User: The target is a BFN domain-containing protein: MQVELEILGLSNSQAQTGSFALILGEVNGKRRLPIIIGMFEAQAIAIEIEKIRPNRPMTHDLFRSLAEAFDISVQKVIISDLREGVFYAQLICERDGQMEVIDARPSDAIAIAIRFDAPIFAEESVMDEAGIVIHDESEESMEEVAAGQRSESFEEQLKHTPTDQLQKMLEEALEKEDYERAAKIRDELNRRN

The starting design is a 63-residue minibinder: GPLSEETMARIFMLFLIAFRLLRRMAERAEEEGDEGAEFVKEMLEELKEMMREFLEMVERQQQ

Where does it sit?

Model: Its first helix lies against target strand residues L10, S11, N12 and F20 and the helical stretch from M39 to E50. Its second meets that stretch and the target loop around I52 and N55. All structures and binding effects here are computed estimates, untested by experiment.

User: Take that binder as the baseline. Do M to W at position 13 and E to M at 59 tighten or loosen the modelled complex?

Model: They tighten it in the model, and both enter the baseline. W13 keeps methionine's contacts with target S11, N12 and F20, offering a broader surface. M59 reaches target P54, where glutamate had no stable partner. Either could supply the gain.

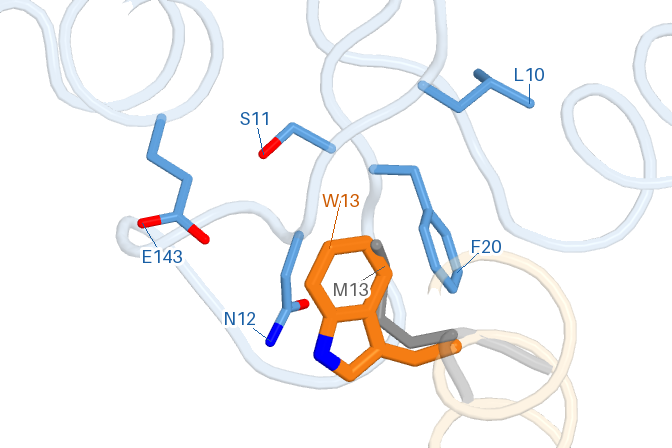
M to W at position 13 near target S11, N12 and F20, with the old side chain gray, the new orange and target residues blue. Throughout, dashed lines are the polar contacts of just the one model drawn; the text counts only contacts that most of the models share.

User: What happens to binding with F to R at position 12, F to M at 19, R to P at 52 and Q to Y at 62?

Model: Predicted binding deteriorates sharply, and the mutant cannot be placed reliably. Binder F12 normally nestles among target F20, A42, Q43 and A46, a largely nonpolar patch that probably suits arginine poorly. Proline may also disrupt the second helix.

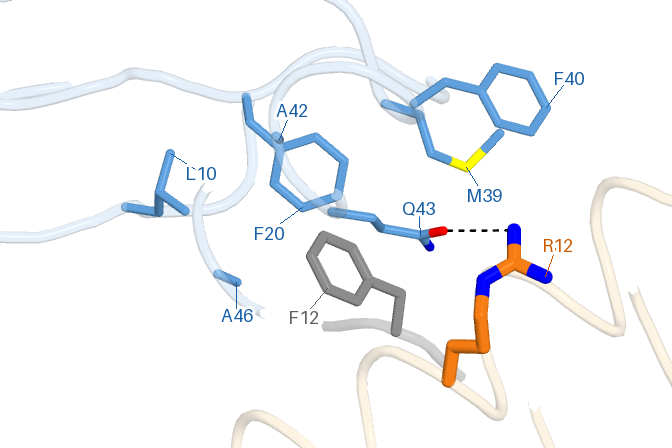
F to R at position 12, with target F20, A42, Q43 and A46.

User: State how E to P at position 6, F to S at 19, R to Q at 24 and M to I at 59 alter the interaction.

Model: The predicted interaction is greatly diminished, with no dependable arrangement. In the baseline, these positions touch target T17, E50, E139 and P54, respectively. Losing the binder's F19 ring or R24 salt bridge could matter, as could proline in the first helix.

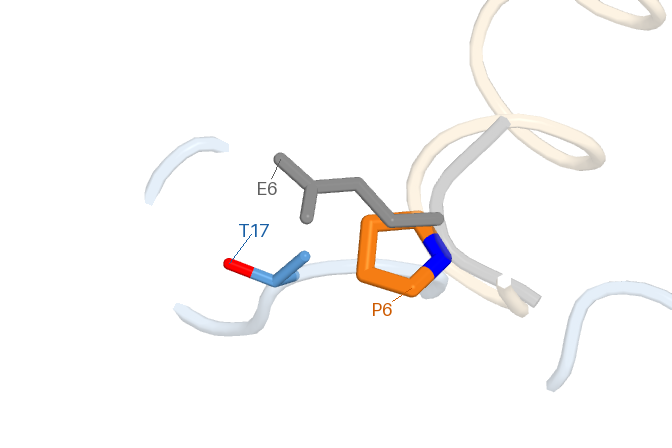
E to P at position 6, beside target T17.

User: Do F to Y at position 19, K to E at 48, R to T at 52 and E to M at 56 sacrifice binding strength?

Model: Yes, much predicted strength is sacrificed, and the binder's placement becomes uncertain. Methionine cannot replace binder E56's side-chain hydrogen bonding to target N55, and threonine probably cannot span target I52, R53 and P54 as arginine does. The new glutamate may also repel target E50.

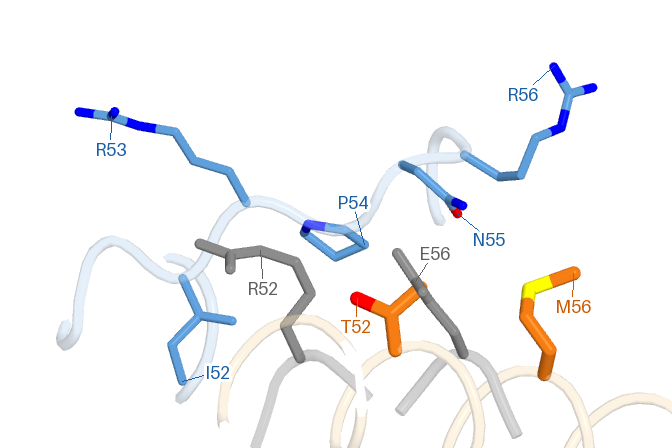
R to T at position 52 and E to M at 56, along target I52 to R56.

User: Do M to K at position 25, R to K at 52 and Q to R at 62 tighten or loosen the complex?

Model: They tighten the modelled complex and are carried forward. R62 rests against target F40, which glutamine only grazed, and arginine generally pairs well with aromatic rings. K52 retains the contacts with target I52, R53 and P54, while position 25 stays unengaged. That makes R62 a plausible contributor, though it is not isolated.

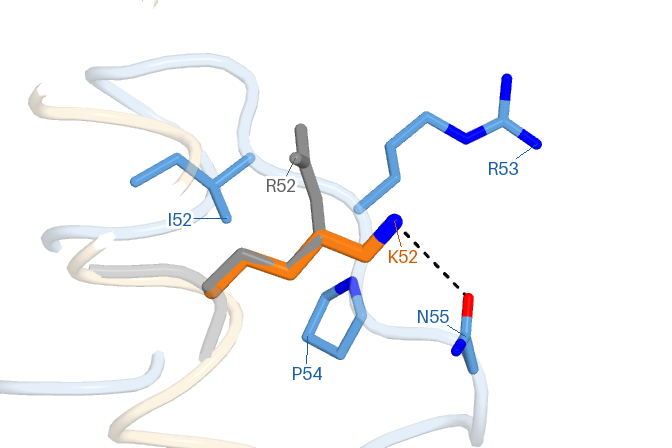
R to K at position 52, with target I52, R53, P54 and N55.

User: What happens to binding with L to R at position 21 and F to Y at 54?

Model: Binding is predicted to deteriorate. Position 21, previously unengaged, forms a salt bridge with target E177, and position 54 trades a faint contact with target Q43 for packing against R186. However, the binder shifts, and its R20 leaves target E139. The new contacts may come at the expense of overall fit.

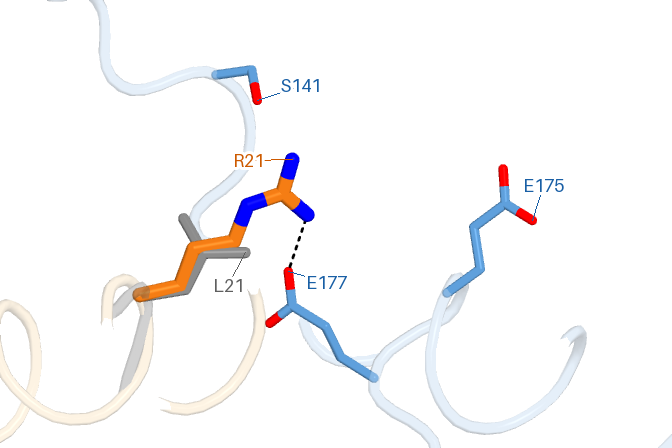
L to R at position 21 near target S141, E175 and E177, with the old binder overlaid on the new pose.

User: How do R to S at position 10, I to R at 11, E to R at 27 and M to F at 51 alter the interaction?

Model: The computed interaction is enhanced, making this mutant the baseline. Where methionine touched only target I52, F51 also covers A46 and I47, a nonpolar surface suited to its ring. R27 gains a salt bridge with target E139, while positions 10 and 11 remain without lasting contacts. The gains apparently outweigh a lost hydrogen bond from binder K48 to the target's E50 backbone.

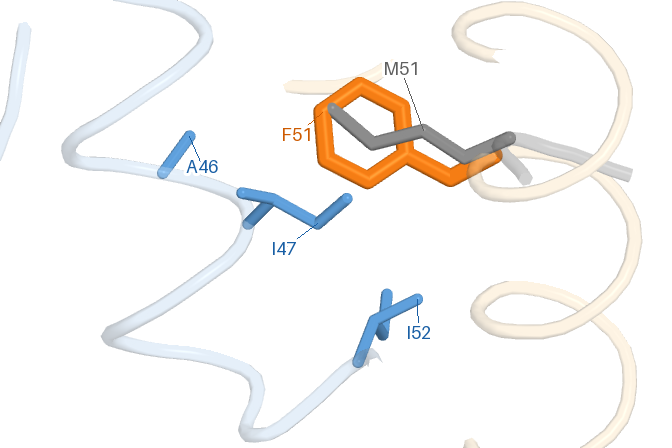
M to F at position 51, with target A46, I47 and I52.

User: Do F to Q at position 12, R to N at 20, K to Y at 48 and R to V at 62 cost binding strength?

Model: Yes, predicted strength falls steeply, and no trustworthy complex emerges. The binder gives up its F12 ring, the arginine that hydrogen-bonds to the target's L10 backbone, and the arginine against target F40. Any of these losses could contribute.

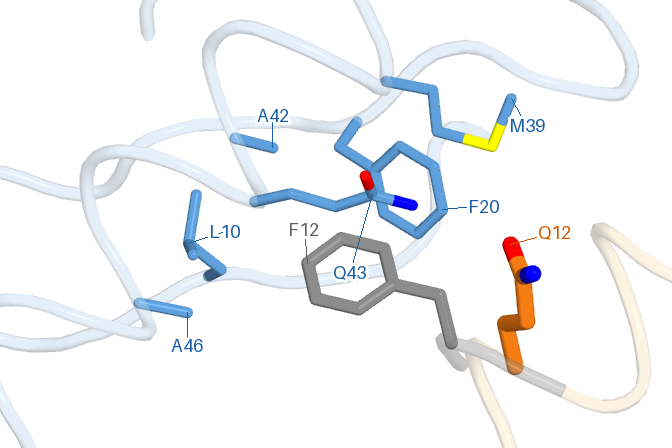
F to Q at position 12, overlaid on the baseline pose near target F20, A42, Q43 and A46.

User: What happens with L to Q at position 14, L to R at 21 and M to A at 50?

Model: Predicted binding stays about level, so the baseline stands. None of these positions holds a persistent target contact before or after. R21 makes no salt bridge this time, suggesting that its earlier one depended on the shifted pose.

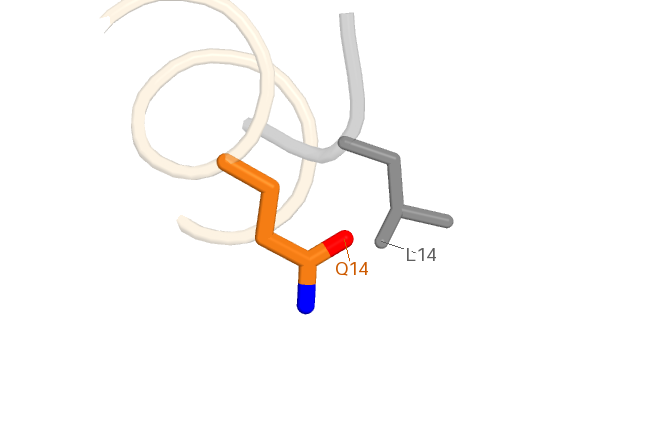
L to Q at position 14, with no target residue near enough to draw.

User: State how F to S at position 12, R to N at 23, R to S at 24 and M to D at 59 alter the interaction.

Model: It is severely diminished in the model, leaving no credible placement. Serine probably leaves the space of binder F12 unfilled, and asparagine cannot keep the salt bridge to target E50. Aspartate also puts charge where methionine met the nonpolar target residues P54 and M58.

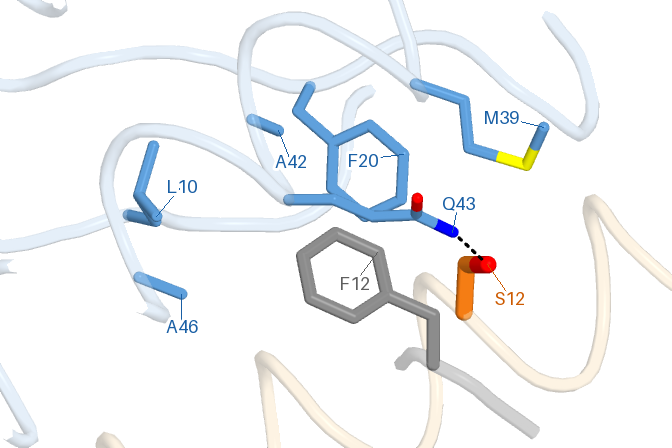
F to S at position 12, with target F20, A42, Q43 and A46.

User: Do E to F at position 5, I to L at 17, M to A at 43 and L to V at 55 tighten or loosen the complex?

Model: They tighten the predicted complex, and all join the baseline. Glutamate only brushed target M39 and F40, whereas F5 lies against both, plus T17 and G18, plausibly a better hydrophobic match. V55 keeps target I47 and exchanges Q43 for M58. Binder positions 17 and 43 remain unengaged. The binder shifts, its M59 gaining target R56 and its E56 losing a hydrogen bond to target N55.

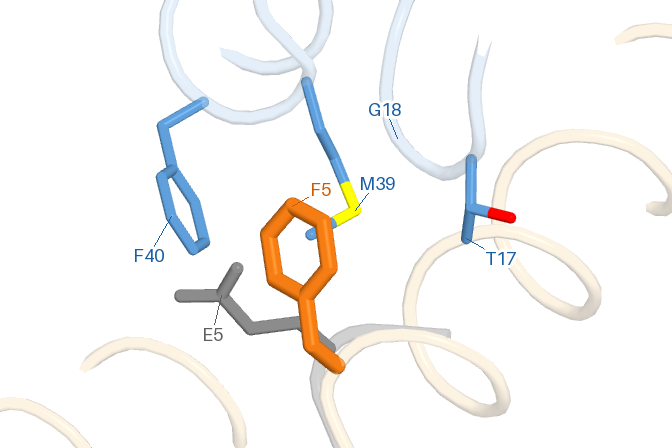
E to F at position 5 near target T17, G18, M39 and F40, with the old binder overlaid on the new pose.

User: What happens to binding with R to K at position 23 and F to K at 39?

Model: Binding is expected to stay roughly level, and neither change is kept. K23 preserves the salt bridge with target E50, and binder position 39 has no regular partner either way. The pose moves and binder W13 loses target F20, without an evident net cost.

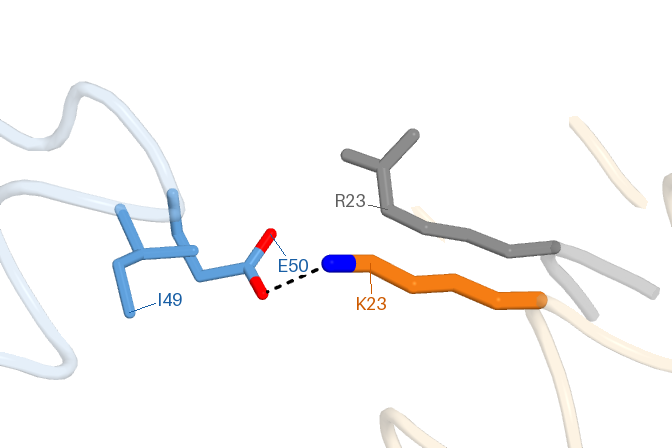
R to K at position 23, beside target I49 and E50.

User: How do F to H at position 12, F to L at 51, V to W at 55 and R to Y at 62 alter the interaction?

Model: The modelled interaction is greatly diminished, and its geometry is unresolved. Histidine is more polar than phenylalanine, leucine offers less surface to target A46, I47 and I52, and tryptophan may crowd target I47 and M58. Their effects cannot be separated.

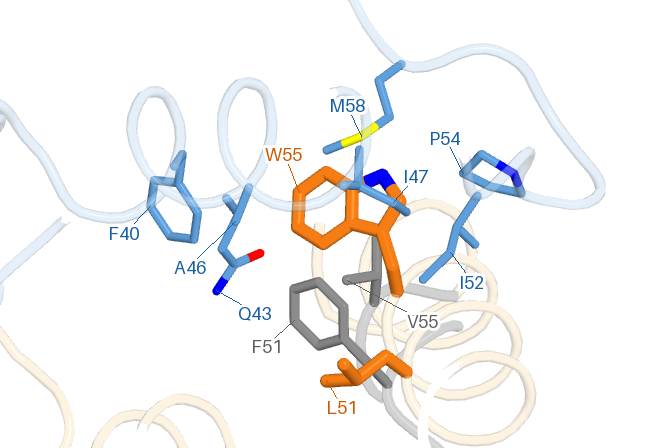
V to W at position 55 and F to L at 51, overlaid on the baseline pose near target A46, I47, I52 and M58.

User: Do M to W at position 8, F to W at 12 and R to K at 23 sacrifice strength?

Model: Yes, the predicted loss is large, with no reliable fit. Since K23 was tolerated earlier, suspicion falls on the tryptophans. W8 may be too bulky against target M39 and F40, or W12 against target F20, A42, Q43 and A46.

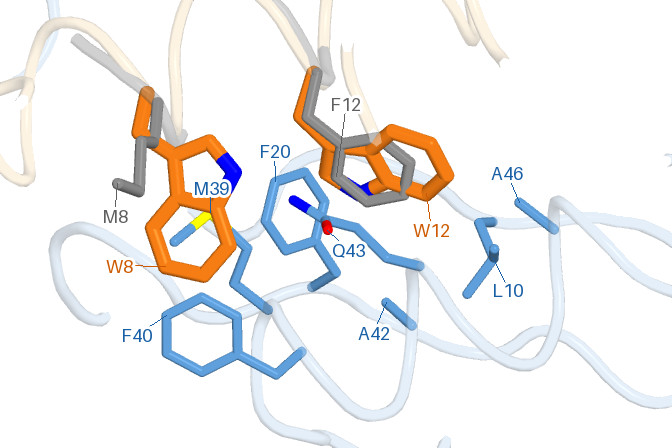
F to W at position 12 and M to W at 8, overlaid on the baseline pose near target F20, M39, F40 and Q43.

User: Do A to P at position 9, R to K at 23, K to R at 48 and M to A at 50 tighten or loosen the complex?

Model: They loosen it in the model. P9 presses on target G18 and M39, which alanine only skimmed, and R48 adds a salt bridge with target E50. But binder F5 loses target G18, M39 and F40, perhaps because proline distorts that end of the helix.

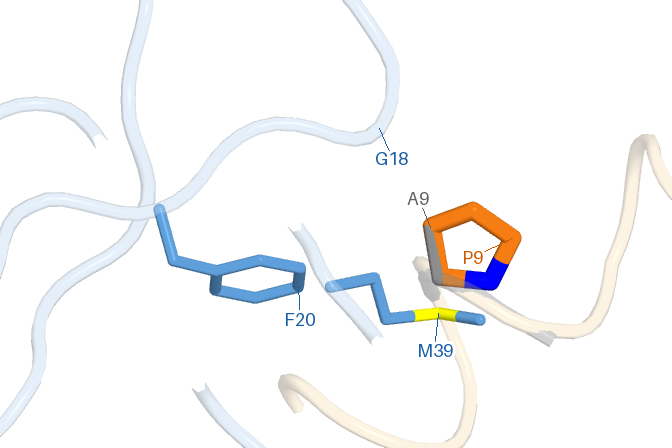
A to P at position 9, with target G18, F20 and M39.

User: Which design comes out best, and what does this target want?

Model: The best is the baseline that introduced F5, L17, A43 and V55, predicted to bind far better than the start: GPLSFETMASRFWLFLLAFRLLRRKARRAEEEGDEGAEFVKEALEELKEMFKEFVEMVMRQRQ

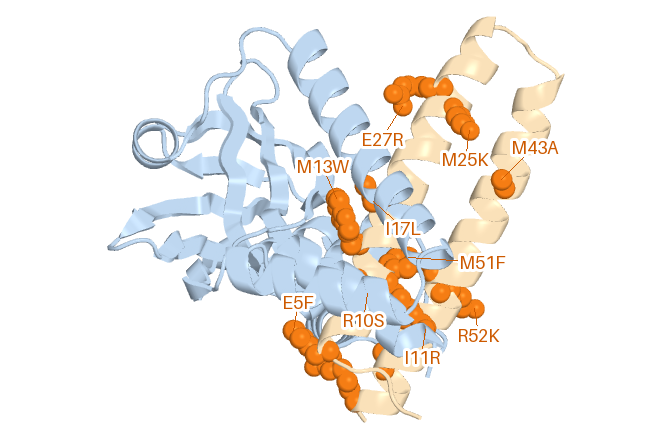
The final complex, with the target pale blue, the binder pale orange and side chains that differ from the start as orange spheres.

The predictions favor a hydrophobic face on the binder's first helix: F5 and M8 against target M39 and F40, F12 between target F20 and the helix bearing A46, and W13 and L16 over the target's strands. Beside it, binder R20 hydrogen-bonds to the target's L10 backbone, while binder F19 and a positive side chain at 23 meet target E50.

On the second helix, they favor an aromatic at 51 against target A46, I47 and I52, a modest aliphatic at 55, methionine at 59 against target P54 and M58, glutamate at 56 for the target's N55 backbone, and arginine at 62 against target F40.

They disfavor replacing binder F12 or F19, putting proline in the helices, and placing tryptophan at 8 or 55, although each of those warnings rests on mutants carrying several changes at once.